User: The target is a DUF7768 domain-containing protein: MQDRKLIYIASPLKGDIERNIRRATGYCRYVYAQGGIPLAPHVIFTQFLEDGIPADREAGRAMGLTLLAKCQELWAFGEPVSEGMKAEIAAAEAKGIKVRRFNNRCEPLEM

The starting nanobody, numbered sequentially along its chain, is: EVQLVESGGGLVQPGGSLTLSCAASGSTSRIFSMAWYRQAPGKKRELVAGIFPFDDTDYMDSVKGRFTISRDNAKNSVYLQMNSLRAEDTAVYYCAAKTVTLDPDTKYWGQGTLVTVSS

The two are predicted to dock like this:
């Protein structure tokens, strides 16, 4: 029986949304290859929420934080850290959830 | 274990084109990403282009619009199409592969292929 960690993936969405979703899917592949269970709510939320609608953006933020609270770690990918990612990192730190930083090539960043 | 063999280097005039090839063998199913690096005499090895899962690509600024990285999964091969070559592109070009396992990530390197851009 494998004891896999549930890992929340934080990465950019705004800008080139299609490319950012493709990159986030690649980060999921990296987490999976590292033995974790990847959770990238922002990728799924774009399927039914519109970021340009304020109520949808708030719902996505709130649902994402609820899911983060159930994860063992947060892995943040990409530089610089976006405003949404800053909020997620701060929430993870407040809950004692381990935060790891990576660039967009999945290489660890020094703190 | 992954083995990488580069080919396609040579002498070309400024403005010319070359296609570099990198054939991967061994434990290729563990490859996460592949990249081309280059090293000119007296300079540090630098990343030129990378290809990541789902064909996401990235390029150093000086080669954007001139170089294209691509792959052929059936042949376990990665290519670098180099167009509008300049003297500054002269270097030994290396193929690299990053594998991801439950252990720390490992990077494998090819032996390099020389590209010379000269009048």
């Amino acid at each position: 029986m494998q004891d896999r960690k549930l890992i929340y993936i934080a990465s950019p969405l705004k800008g080139d949304i299609e490319r950012n979703i493709r990159r986030a899917t690649g980060y999921c592949r990296y987490v999976y290859a590292q033995g974790g269970i990847p959770l990238a709510p922002h990728v799924i939320f774009t399927q039914f929420l519109e970021d340009g609608i304020p109520a949808d953006r708030e719902a996505g933020r709130a649902m994402g934080l609820t899911l983060l609270a159930k994860c063992q770690e947060l892995w943040a990918f990409g530089e610089p850290v976006s405003e949404g990612m800053k909020a997620e990192i701060a929430a993870a730190e407040a809950k004692g959830i381990k935060v790891r930083r990576f660039n967009n090539r999945c290489e660890p960043l020094e703190m | 274990e992954v083995q990488l063999v580069e080919s396609g280097g040579g002498l070309v005039q400024p403005g010319g084109s070359l296609t570099l090839s990198c054939a991967a063998s061994g434990s290729t199913s563990r490859i996460f990403s592949m990249a081309w690096y280059r090293q000119a005499p007296g300079k540090k090895r630098e990343l030129v282009a990378g290809i990541f899962p789902f064909d996401d690509t990235d390029y150093m600024d000086s080669v954007k619009g001139r170089f294209t990285i691509s792959r052929d999964n059936a042949k376990n091969s990665v290519y670098l199409q180099m167009n509008s070559l300049r003297a500054e592109d002269t270097a030994v070009y290396y193929c690299a592969a990053k594998t991801v396992t439950l252990d720390p990530d490992t990077k494998y390197w090819g032996q390099g292929t020389l590209v010379t851009v000269s009048s």

All structures and effects on binding here are computed estimates, untested by experiment.

Is binding to the target preserved in the F54L candidate?

Model: No, predicted binding is reduced. The swap trades an aromatic ring in CDR2 for a smaller, branched side chain. Neither design has a reliable pose to explain the loss, and the start remains the running best.

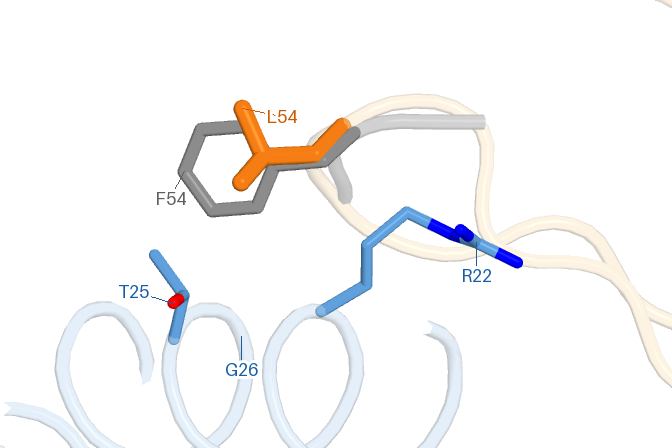
F54L is shown near target R22, T25 and G26, with the old side chain gray, the new one orange and target residues blue. These views use one predicted model apiece and draw its polar contacts as dashes; the description keeps to bonds found in a majority of the models.

User: Does binding rise after F32L?

Model: No, it is predicted to fall. Leucine keeps this CDR1 position hydrophobic but removes its ring. The binder's placement stays uncertain, so no particular contact can be blamed.

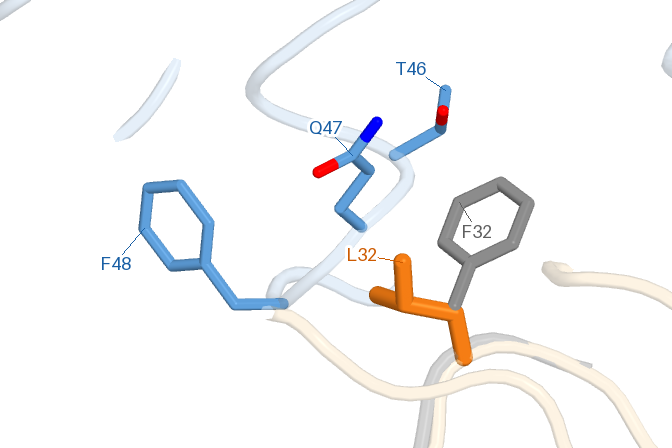
F32L is shown with target T46, Q47 and F48, the old binder overlaid on the new pose.

User: What consequence does L102F have for binding?

Model: Essentially none is predicted. The original CDR3 leucine cannot be placed reliably, whereas phenylalanine rests against target Q34 and G35. That contact brings no clear advantage, so leucine stays.

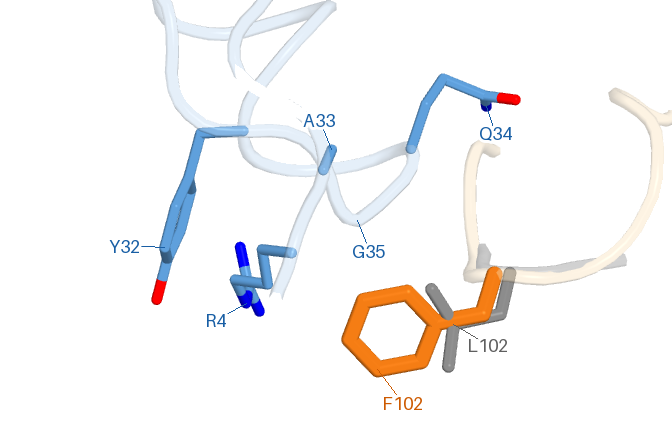
L102F is shown with target residues including A33, Q34 and G35.

User: Does D58M outperform the running best?

Model: No, it underperforms in the predictions. Methionine removes a negative charge from CDR2. The charge may be useful, but neither design has a trustworthy pose to show a partner for it.

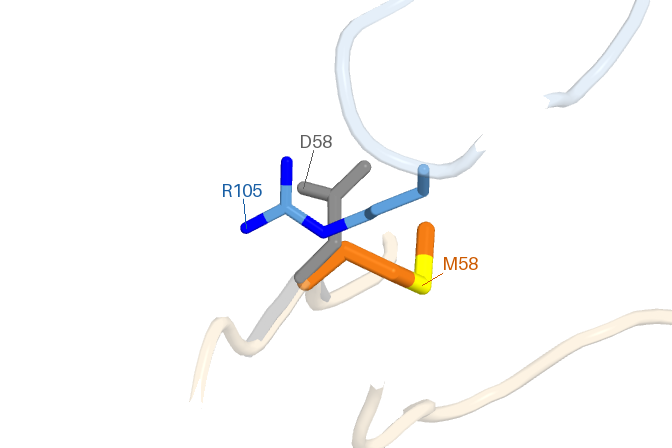
D58M is shown with target R105, the old binder overlaid on the new pose.

User: Is D56R predicted to be the better binder?

Model: No, it is predicted to be worse. A short CDR2 acid becomes a long, positive side chain. That could be unfavorable near target arginines, though both poses are too uncertain to tell.

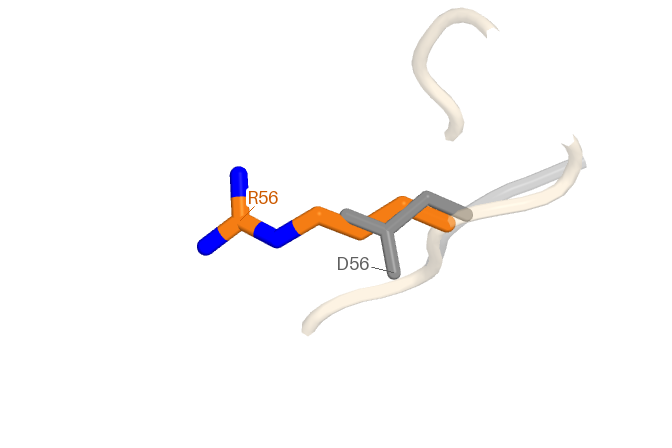
D56R is shown with the old binder overlaid on the new pose and no target residue close enough to draw.

User: After L102W, does binding go down?

Model: Yes, modelled binding goes down. Unlike phenylalanine, tryptophan at this CDR3 position leaves the pose unresolved. Its larger double ring may be harder to accommodate.

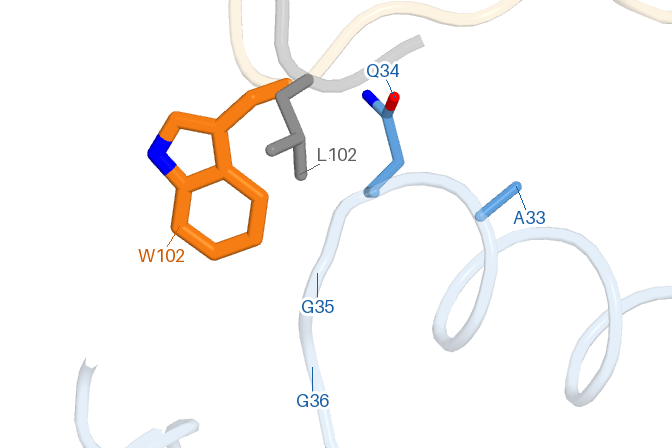
L102W is shown beside target A33, Q34, G35 and G36.

User: Is binding preserved with F54S?

Model: No, it is expected to weaken, with no dependable contacts before or after. Small, polar serine and hydrophobic leucine both fall short, suggesting that this CDR2 position benefits from phenylalanine's size or shape.

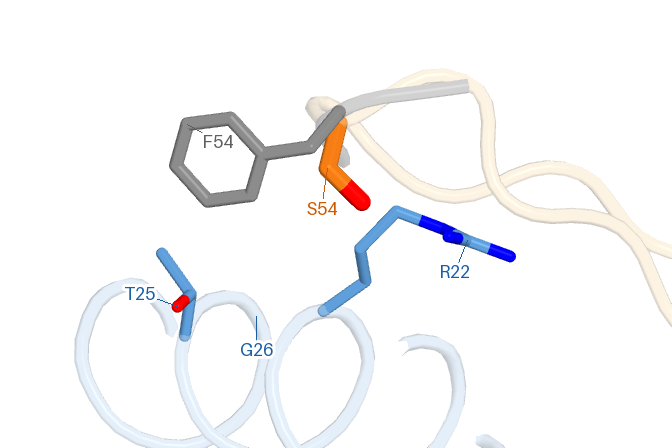
F54S is shown near target R22, T25 and G26.

User: Determine whether binding rises after P53W.

Model: No, computed binding falls. Tryptophan adds bulk to CDR2 and removes proline's restraint on the backbone. Either could matter, and the uncertain poses cannot separate them.

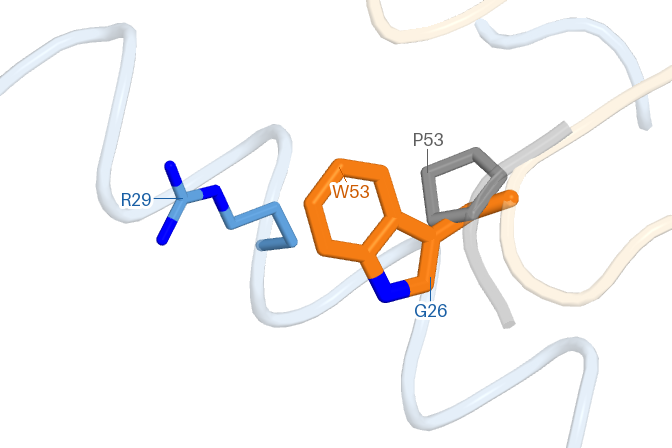
P53W is shown beside target G26 and R29.

User: What does F32V do to binding?

Model: Predicted binding becomes weaker, again without a settled pose. Valine and leucine both trail phenylalanine here, so hydrophobicity alone seems insufficient at this CDR1 position.

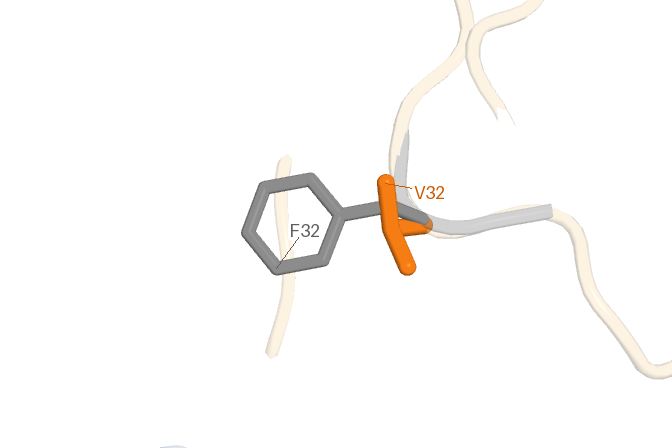
F32V is shown with the old binder overlaid on the new pose and no target residue within drawing range.

User: Does the D105L candidate outperform the running best?

Model: No, it is predicted to underperform. Leucine removes both the charge and the side-chain hydrogen bonding capacity of this CDR3 aspartate. No reliable contacts show which matters.

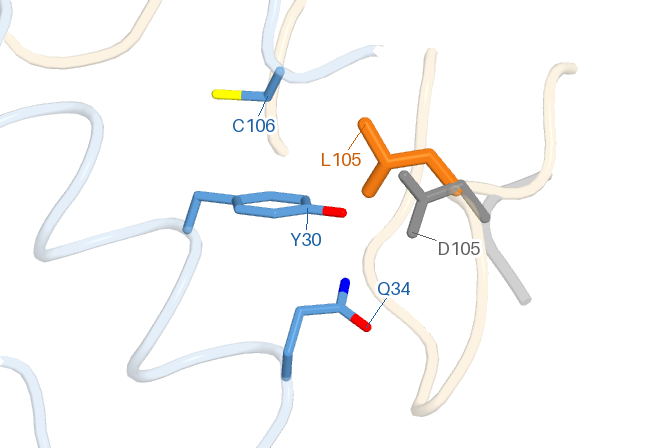
D105L is shown with target Y30, Q34 and C106.

User: Is D105N predicted to bind better?

Model: No, it is predicted to bind worse. Asparagine keeps roughly the same size and can still hydrogen bond, so the charge may count, though the pose remains doubtful. The start is still the running best.

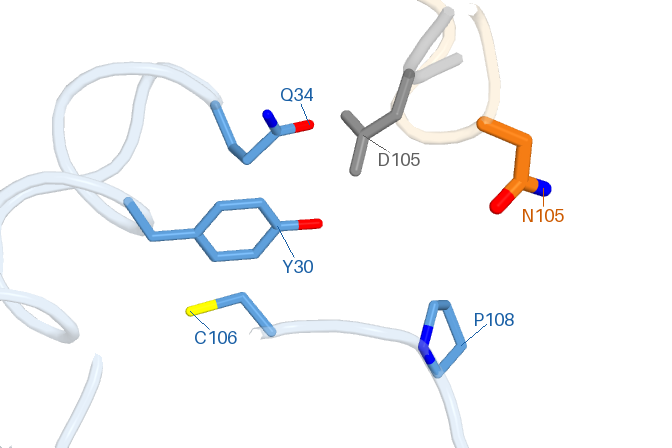
D105N is shown with target Y30, Q34, C106 and P108.

User: Does binding drop after L102P?

Model: No, predicted binding goes up instead. Where leucine has no well-defined placement, proline sits against target Q34. Phenylalanine also reaches Q34 without a gain, so proline's benefit may come from restricting the CDR3 backbone. This candidate becomes the running best.

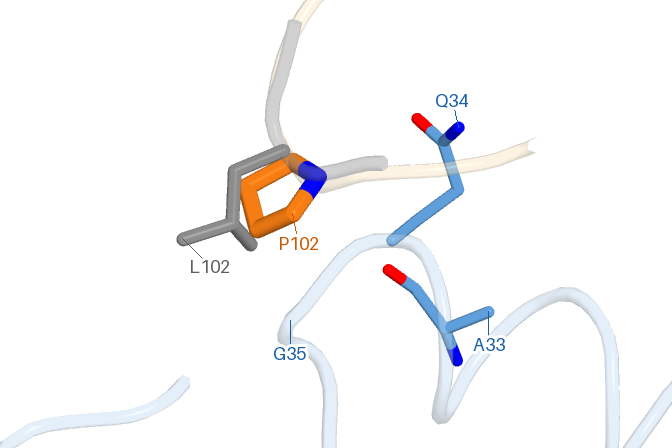
L102P is shown beside target A33, Q34 and G35.

User: Is binding preserved when D103G is added?

Model: It is preserved and greatly improved in the predictions. The CDR3 aspartate only grazes target Q34, whereas glycine hydrogen bonds to it through the backbone. Lacking a side chain, glycine may allow a turn that brings the loop closer. The running best is now L102P/D103G.

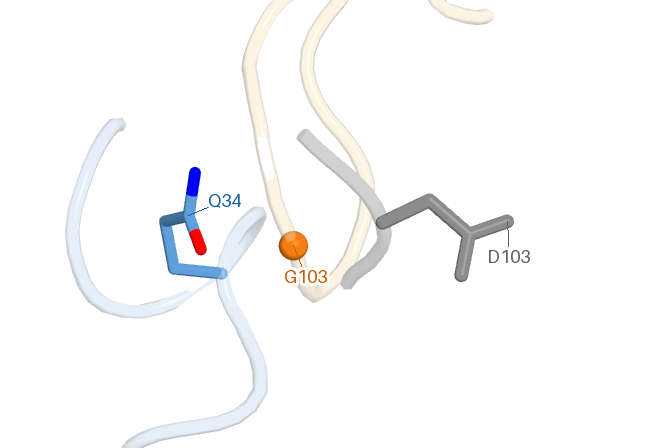
D103G is shown with target Q34.

User: Does binding rise after F54N?

Model: No, it is predicted to fall. The CDR2 phenylalanine lies against target T25 and G26, while asparagine hydrogen bonds to T25 instead. Glycine leaves an open patch on a helix, and covering it with a ring is probably worth more than that bond.

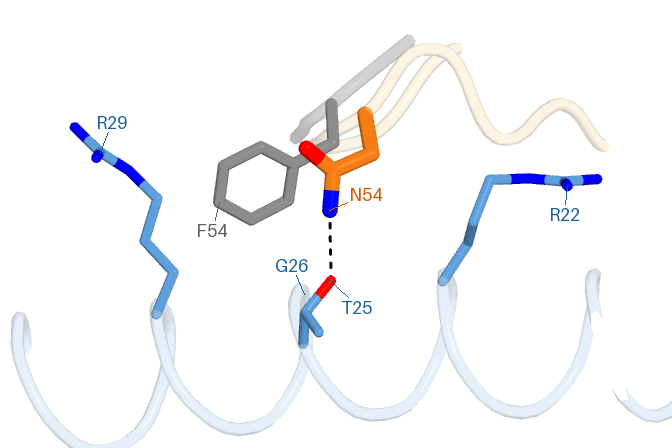
F54N is shown near target R22, T25, G26 and R29.

User: What consequence does G103N have?

Model: Modelled binding becomes much weaker. The backbone hydrogen bond to target Q34 disappears, and asparagine finds no lasting contact. Elsewhere, binder D56 gains packing against target R22 and binder D58 a salt bridge to target R19, but these do not compensate. With aspartate also far behind, this part of CDR3 appears to need glycine's small size or flexibility.

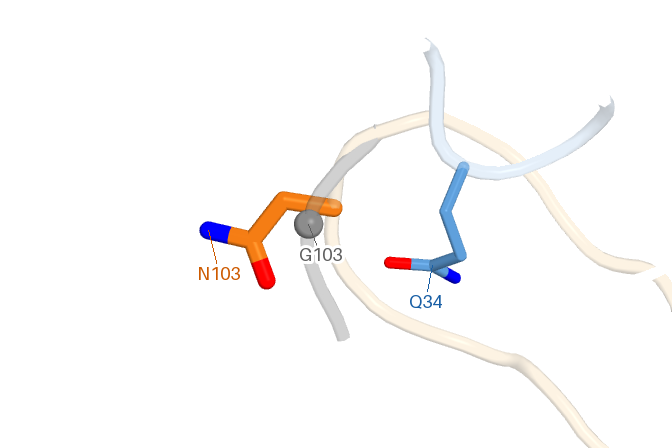
G103N is shown with target Q34.

User: Does F52M outperform the running best?

Model: Yes, it is predicted to outperform it. Both CDR2 side chains press against target R105, so the contacts alone do not explain the gain. Flexible methionine may fit the long arginine side chain better. The running best becomes F52M/L102P/D103G.

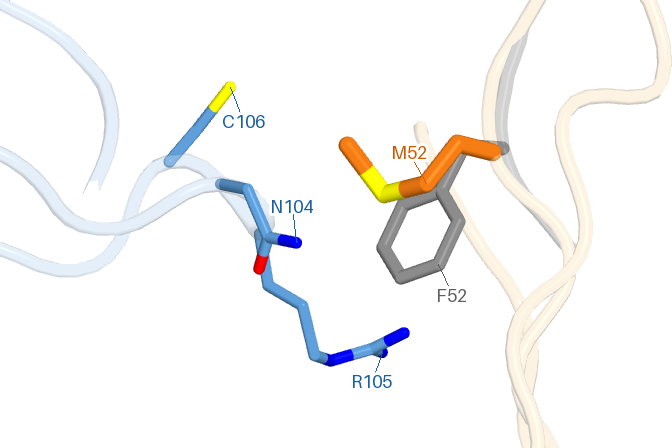
F52M is shown beside target N104, R105 and C106.

User: Is the F54W candidate predicted to be the better binder?

Model: No, it is predicted to be worse. Tryptophan keeps contact with target G26 and reaches R22 and Y27, but leaves T25. Binder T57 also loses its backbone hydrogen bond to target R19, and binder D58 its salt bridge to target R23. The larger ring may displace the neighboring stretch of CDR2, and phenylalanine stays.

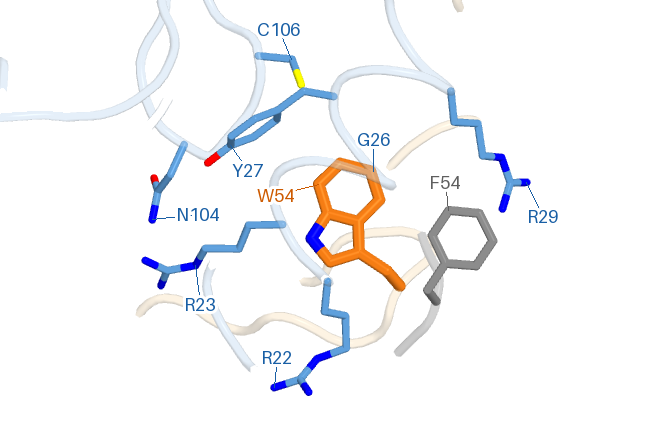
F54W is shown with target residues including R22, R23, G26 and Y27.

User: Which design is best overall, and what does this target want from a binder?

Model: The best is F52M/L102P/D103G, predicted to bind far better than the start, with a confidently modelled interface: EVQLVESGGGLVQPGGSLTLSCAASGSTSRIFSMAWYRQAPGKKRELVAGIMPFDDTDYMDSVKGRFTISRDNAKNSVYLQMNSLRAEDTAVYYCAAKTVTPGPDTKYWGQGTLVTVSS

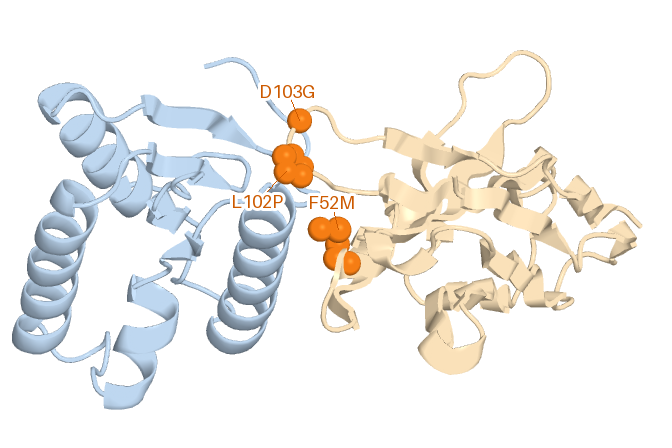
The whole final complex is shown with the target pale blue, the binder pale orange and side chains that differ from the start as orange spheres.

In CDR2, the predictions favor acids facing the target's arginine-rich helix. Binder D56 forms salt bridges with target R19, R22 and R23, binder D58 pairs with R23, and the binder's T57 backbone bonds to R19. Beside them, binder P53 and F54 cover target G26, with F54 also on T25. Methionine is preferred at binder position 52, joining framework L47 against target R105. In CDR1, the favored residue is aromatic F32, which meets target R29, Y30 and C106.

In CDR3, they favor proline at 102 and glycine at 103, with P102 resting on target Q34 and the T101 and G103 backbones hydrogen bonding to it. Binder D105 hydrogen bonds to target Y30 and Q34. Binder V100 packs against target Y30, A33 and Q34, and binder K98 bonds to the target backbone at R105 and C106, though no swap tests either position.

The predictions argue against replacing the binder's acids at 56, 58 or 105, putting tryptophan at 53, 54 or 102, shrinking the phenylalanines at 32 or 54 and, most strongly, giving up glycine at 103.